# A nanobody against an HD-GYP domain-containing protein

Our target is an HD-GYP domain-containing protein from unclassified Acidobacteriota, and the sequence may represent just one domain of it.

Target sequence: MVPGADPEAVADEQRRAHQLRVVVDLTCAVLRQGRLRRAEAEELVAATRRRALELFPGKEDVFDLVLAPRFARLLEEFVRPRDGARVLPFRRR

Starting nanobody: AVQLQASGGGFVQPGGSLRLSCAASGFTFSIYAMGWFRQAPGKEREFVSAIWRFIDFPYYADSVKGRFTISRDNSKNTVYLQMNSLRAEDTATYYCAATRGVNVLREEEYDYWGQGTQVTVSS

The site spans two helical stretches of the target, V22 to Q33 and E40 to R51, and a loop between them that includes G34, R35, L36 and R37. Numbering is sequential along each chain and follows no antibody scheme. Every structure and outcome here is computed, with no binding measurement behind it.

We compare each design with the best so far, which we call the baseline.

## The binding loops, CDR2 and CDR3

We begin with F to Y at position 57 in CDR2 and V to I at position 102 in CDR3. The pair is predicted to weaken binding. Neither this design nor the start can be placed reliably on the target, so contacts offer no explanation.

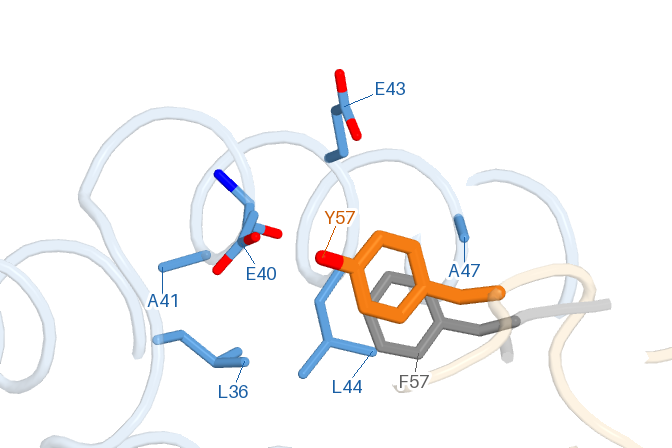
F to Y at position 57 near target L36, E43 and L44, with the old side chain gray, the new one orange and target residues blue. Only one of the repeated predictions is pictured each time, with dashes for its possible hydrogen bonds; only those that persist from model to model count as bonds in the text.

Next come W to N at position 52, I to L at position 55 and L to T at position 105. This design comes out behind in the prediction. Its placement is also uncertain, and the start remains our baseline.

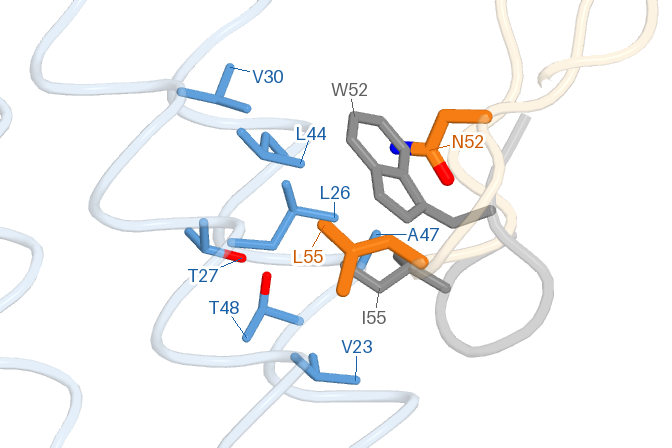
W to N at position 52 and I to L at position 55, near target L26, V30 and L44.

Now take P to A at position 58 with L to R at position 105. Together they are predicted to improve binding, and both carry forward. The nanobody now has a credible placement, though the mutated residues hardly explain why: its A58 makes no lasting contact, and its R105 lies near another positive charge, target R35.

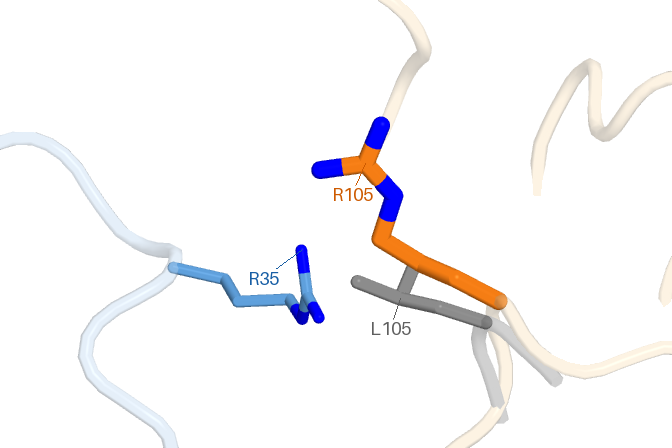
L to R at position 105 beside target R35, with the old binder overlaid on the new pose.

## CDR2 and the target helices

I to V at position 55 is predicted to diminish binding sharply. In the baseline, this isoleucine nestles among target V23, L26, L44 and A47, bridging both helices. Valine is just one carbon smaller, yet the placement becomes uncertain. This hydrophobic patch probably needs the longer reach.

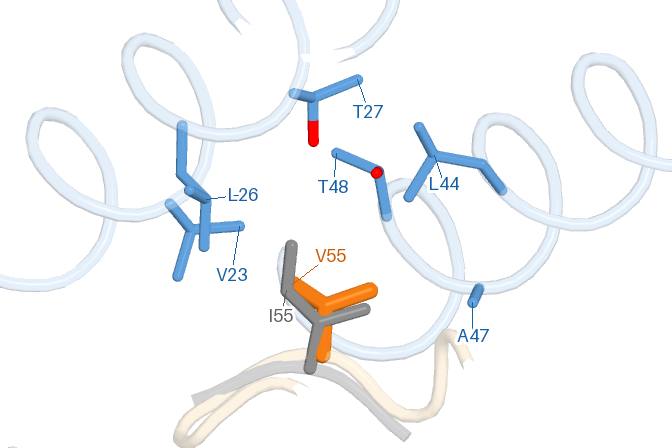
I to V at position 55, overlaid on the earlier pose among target V23, L26, L44 and A47.

Consider W to L at position 52, F to V at position 54 and F to I at position 57. The design comes out far behind in the prediction. The three original rings cover, respectively, target L26 and V30; V22; and L36, E43 and L44. With smaller side chains no dependable pose emerges, perhaps because too little nonpolar surface is buried.

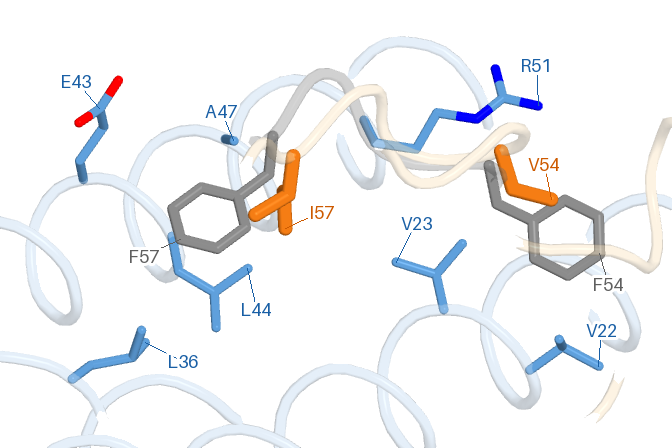
F to V at position 54 and F to I at position 57, overlaid on the earlier pose near target V22 and L44.

## Around the target's connecting loop

Y to I at position 59, in CDR2, is predicted to boost binding greatly and joins the baseline. Either side chain rests against target L36 and E40. The gains appear elsewhere: binder W52 reaches target L36, binder F57 meets target E40, and binder N103 meets target G34. The more compact isoleucine may let both loops settle closer.

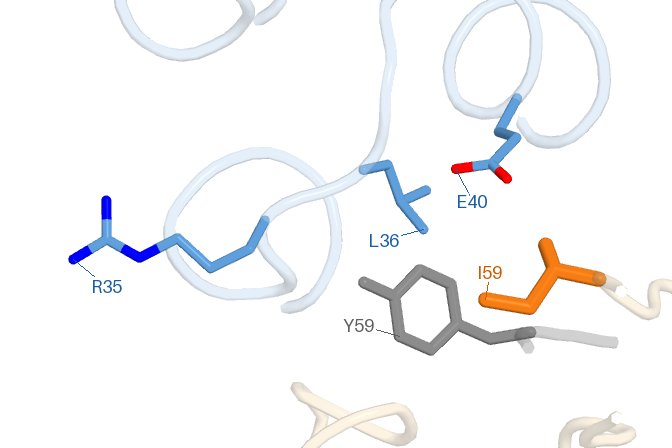
Y to I at position 59, beside target R35, L36 and E40.

With R to G at position 105, the design comes out behind in the prediction. In the current baseline, this arginine forms a salt bridge with target E40, despite lying near target R37. Glycine has no side chain to offer, and binder W52 and I59 also lose target L36. The bridge appears to outweigh the nearby repulsion.

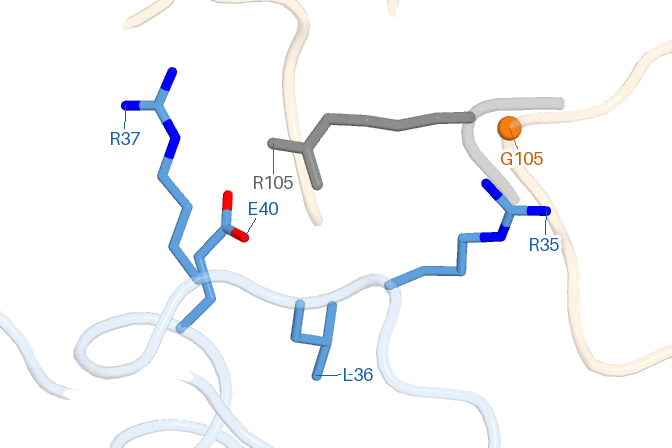
R to G at position 105, near target R37 and E40.

## Both loops across the site

The next design combines W to S at position 52, F to Y at position 54 and N to L at position 103. It is predicted to impair binding severely. Tryptophan spans target L26, V30 and L36, whereas serine only grazes L26. Tyrosine keeps the contacts with target V22 and L26, but leucine gives up asparagine's hold on target G34 and R35. Either loss could matter, and we cannot separate them.

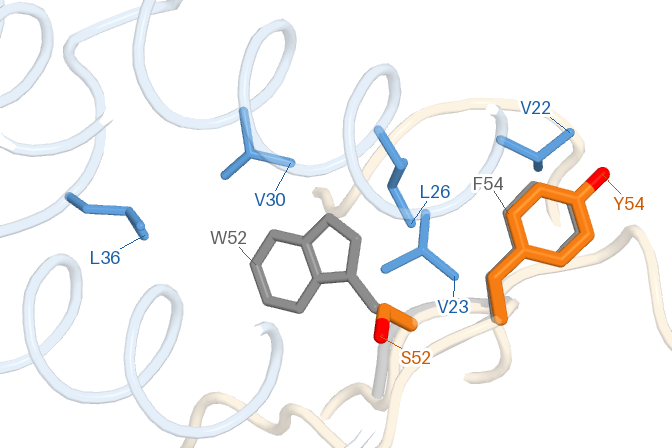
W to S at position 52 and F to Y at position 54, near target V22, L26 and V30.

What about R to W at position 53, F to V at position 54 and V to S at position 102? They are predicted to weaken binding greatly. Position 53 loses target L26, and position 54 trades target V22 and L26 for V23. At position 102, valine's close fit against target A29, V30 and Q33 becomes a glancing touch. Poorer hydrophobic contact in both loops is a plausible cause.

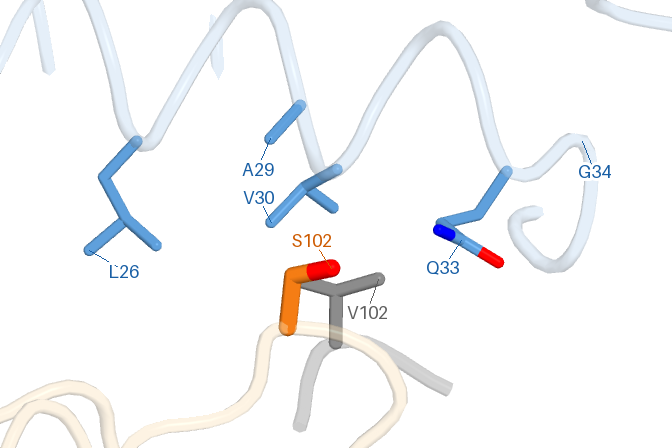
V to S at position 102, facing target A29, V30 and Q33.

R to E at position 105 is predicted to diminish binding. A negative charge might seem suited to target R35 and R37, but glutamate merely brushes R35 and cannot replace the salt bridge to target E40. Binder I59 also slips off target L36 and E40.

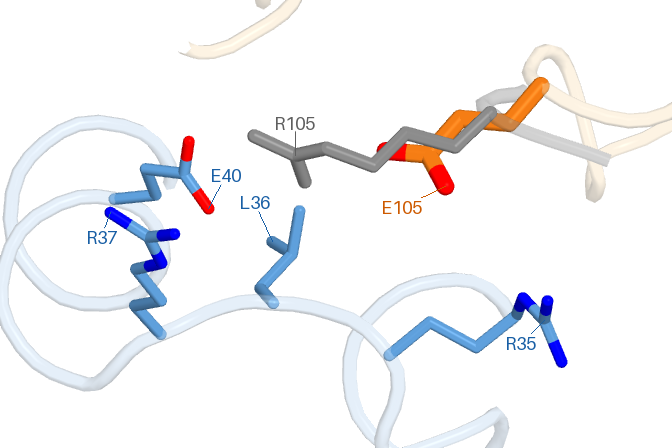
R to E at position 105, near target R35, R37 and E40.

## The turn of CDR2

D to G at position 56 comes out far behind in the prediction. The aspartate only skims target A47 and R50, so its contacts do not explain why the pose becomes unreliable. Perhaps glycine makes the loop too flexible to hold its neighbours, binder I55 and F57, in place.

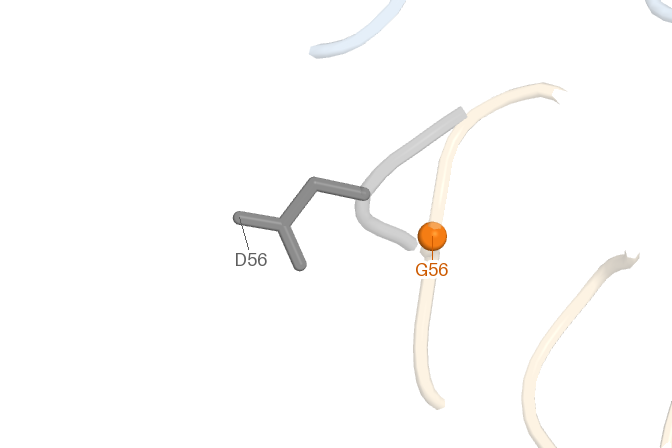
D to G at position 56, overlaid on the earlier pose, with no target residue close enough to draw.

Pairing W to M at position 52 with R to F at position 53 is predicted to impair binding substantially. Methionine keeps target L26 and V30 but misses L36, while phenylalanine loses arginine's contact with target L26. Binder I59 and N103 shed contacts too, and a new backbone hydrogen bond between binder F54 and target R51 apparently cannot compensate.

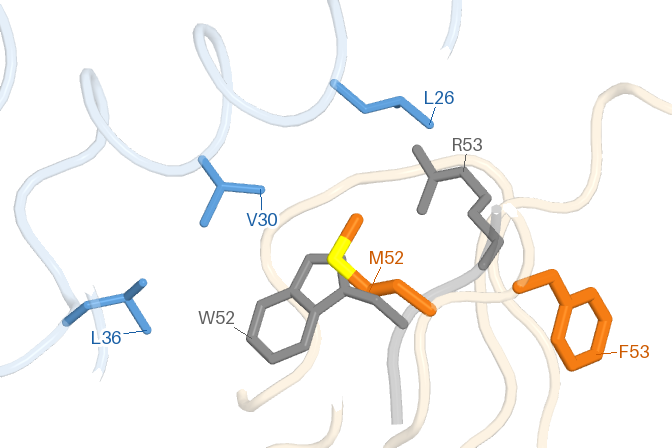
W to M at position 52 and R to F at position 53, near target L26, V30 and L36.

Then we have W to D at position 52, R to W at position 53 and F to I at position 54. This set is predicted to weaken binding markedly. All three original residues lean on target L26, and the variant has no trustworthy placement. Putting a charge against that nonpolar surface may be part of the cost.

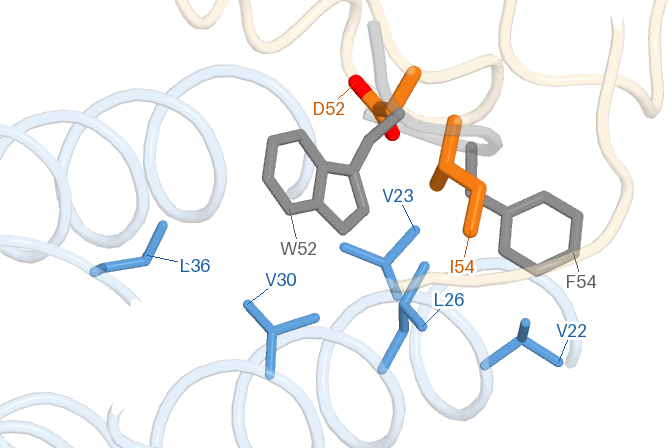
W to D at position 52 and F to I at position 54, near target V22, L26 and V30.

R to P at position 53 with A to P at position 58 leaves predicted binding about unchanged, so the baseline stands. Binder P53 lightly touches target L26, and position 58 still makes no lasting contact. Binder I55 trades target L26 for T48, while binder F57 trades target L36 and E40 for A47. These exchanges may roughly cancel.

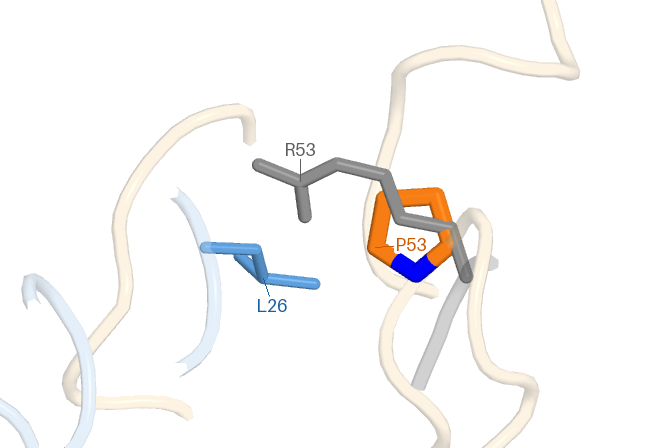
R to P at position 53, beside target L26.

Now we combine W to Y at position 52 with R to P at position 53 and A to P at position 58. This design comes out ahead in the prediction, and all three mutations enter the baseline. Since the prolines alone are neutral, tyrosine seems to make the difference in their company. It covers target L26 and V30 without reaching L36, and binder V102 gains target G34. A smaller aromatic ring may fit this version of the loop better.

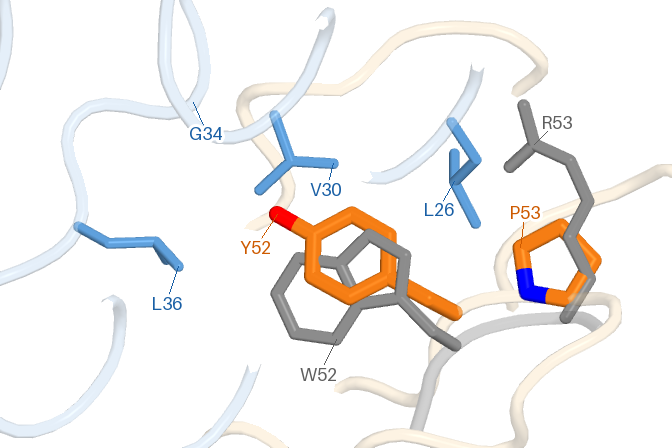
W to Y at position 52 and R to P at position 53, near target L26, V30 and G34.

## CDR3 at the helix end and loop

V to S at position 102, this time alone, is predicted to diminish binding sharply. Valine lies against target A29, V30, Q33 and G34. Serine instead hydrogen-bonds to target Q33, while binder I55 loses target L44 and A47. The new bonds seem a poor exchange for nonpolar packing, perhaps because water already satisfies those polar groups before binding.

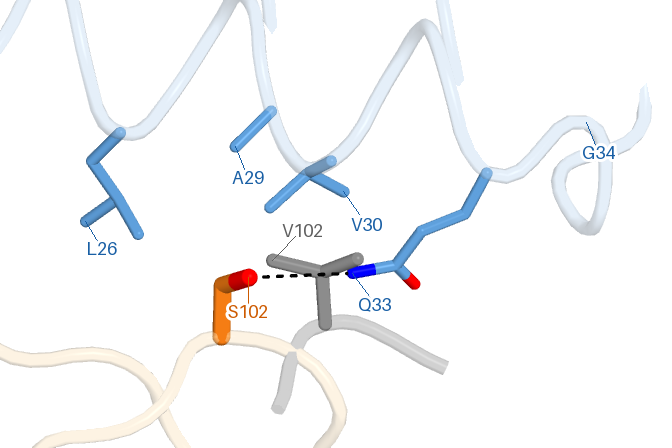
V to S at position 102, among target A29, V30, Q33 and G34.

R to Y at position 105 is predicted to impair binding. The ring rests on target R35, but arginine's salt bridge to target E40 is gone. Binder K65 picks up that partner, yet binder F54 and I55 lose contacts on the helices. As with glycine and glutamate, a bridge from this particular position appears to matter.

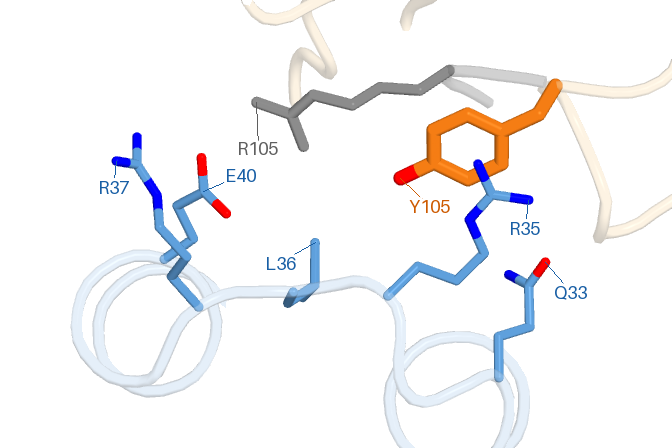
R to Y at position 105, near target R35, R37 and E40.

## The interface as a whole

The best design overall carries W to Y at position 52, R to P at position 53, Y to I at position 59 and L to R at position 105, with position 58 back at its original proline. It comes out far ahead of the start in the prediction, and its interface is modelled with confidence.

Final nanobody: AVQLQASGGGFVQPGGSLRLSCAASGFTFSIYAMGWFRQAPGKEREFVSAIYPFIDFPIYADSVKGRFTISRDNSKNTVYLQMNSLRAEDTATYYCAATRGVNVRREEEYDYWGQGTQVTVSS

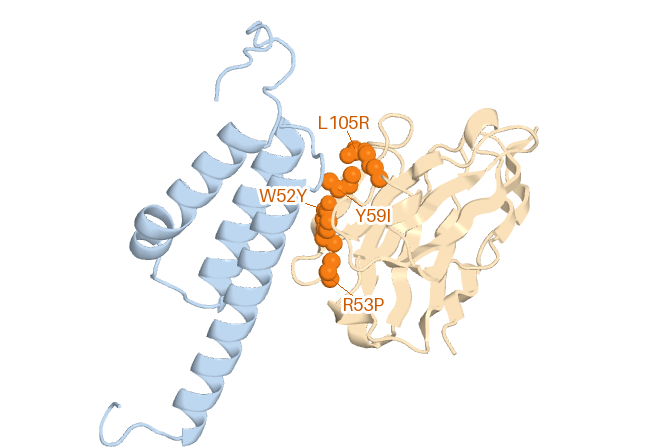
The final complex, with the target pale blue, the binder pale orange and side chains that differ from the start as orange spheres.

So what does this target want? The predictions favor a hydrophobic CDR2 lying across both helices. That means an aromatic ring at position 52, preferably tyrosine alongside the prolines, over target L26 and V30, and isoleucine at position 55 between the helices. Binder F54 and F57 flank that isoleucine, although neither is mutated on its own here.

Toward the connecting loop, the predictions favor isoleucine at position 59, valine at position 102 and arginine at position 105, paired with target E40. Binder N103 lies against target G34 and R35, and the nanobody's framework D62 adds a salt bridge to target R37.

They argue against shortening position 55, putting glycine at position 56 or serine at position 102, and giving up the positive charge at position 105. Stripping CDR2 of any of its rings at positions 52, 54 and 57 also looks risky, since every combination that does so comes out behind in the prediction.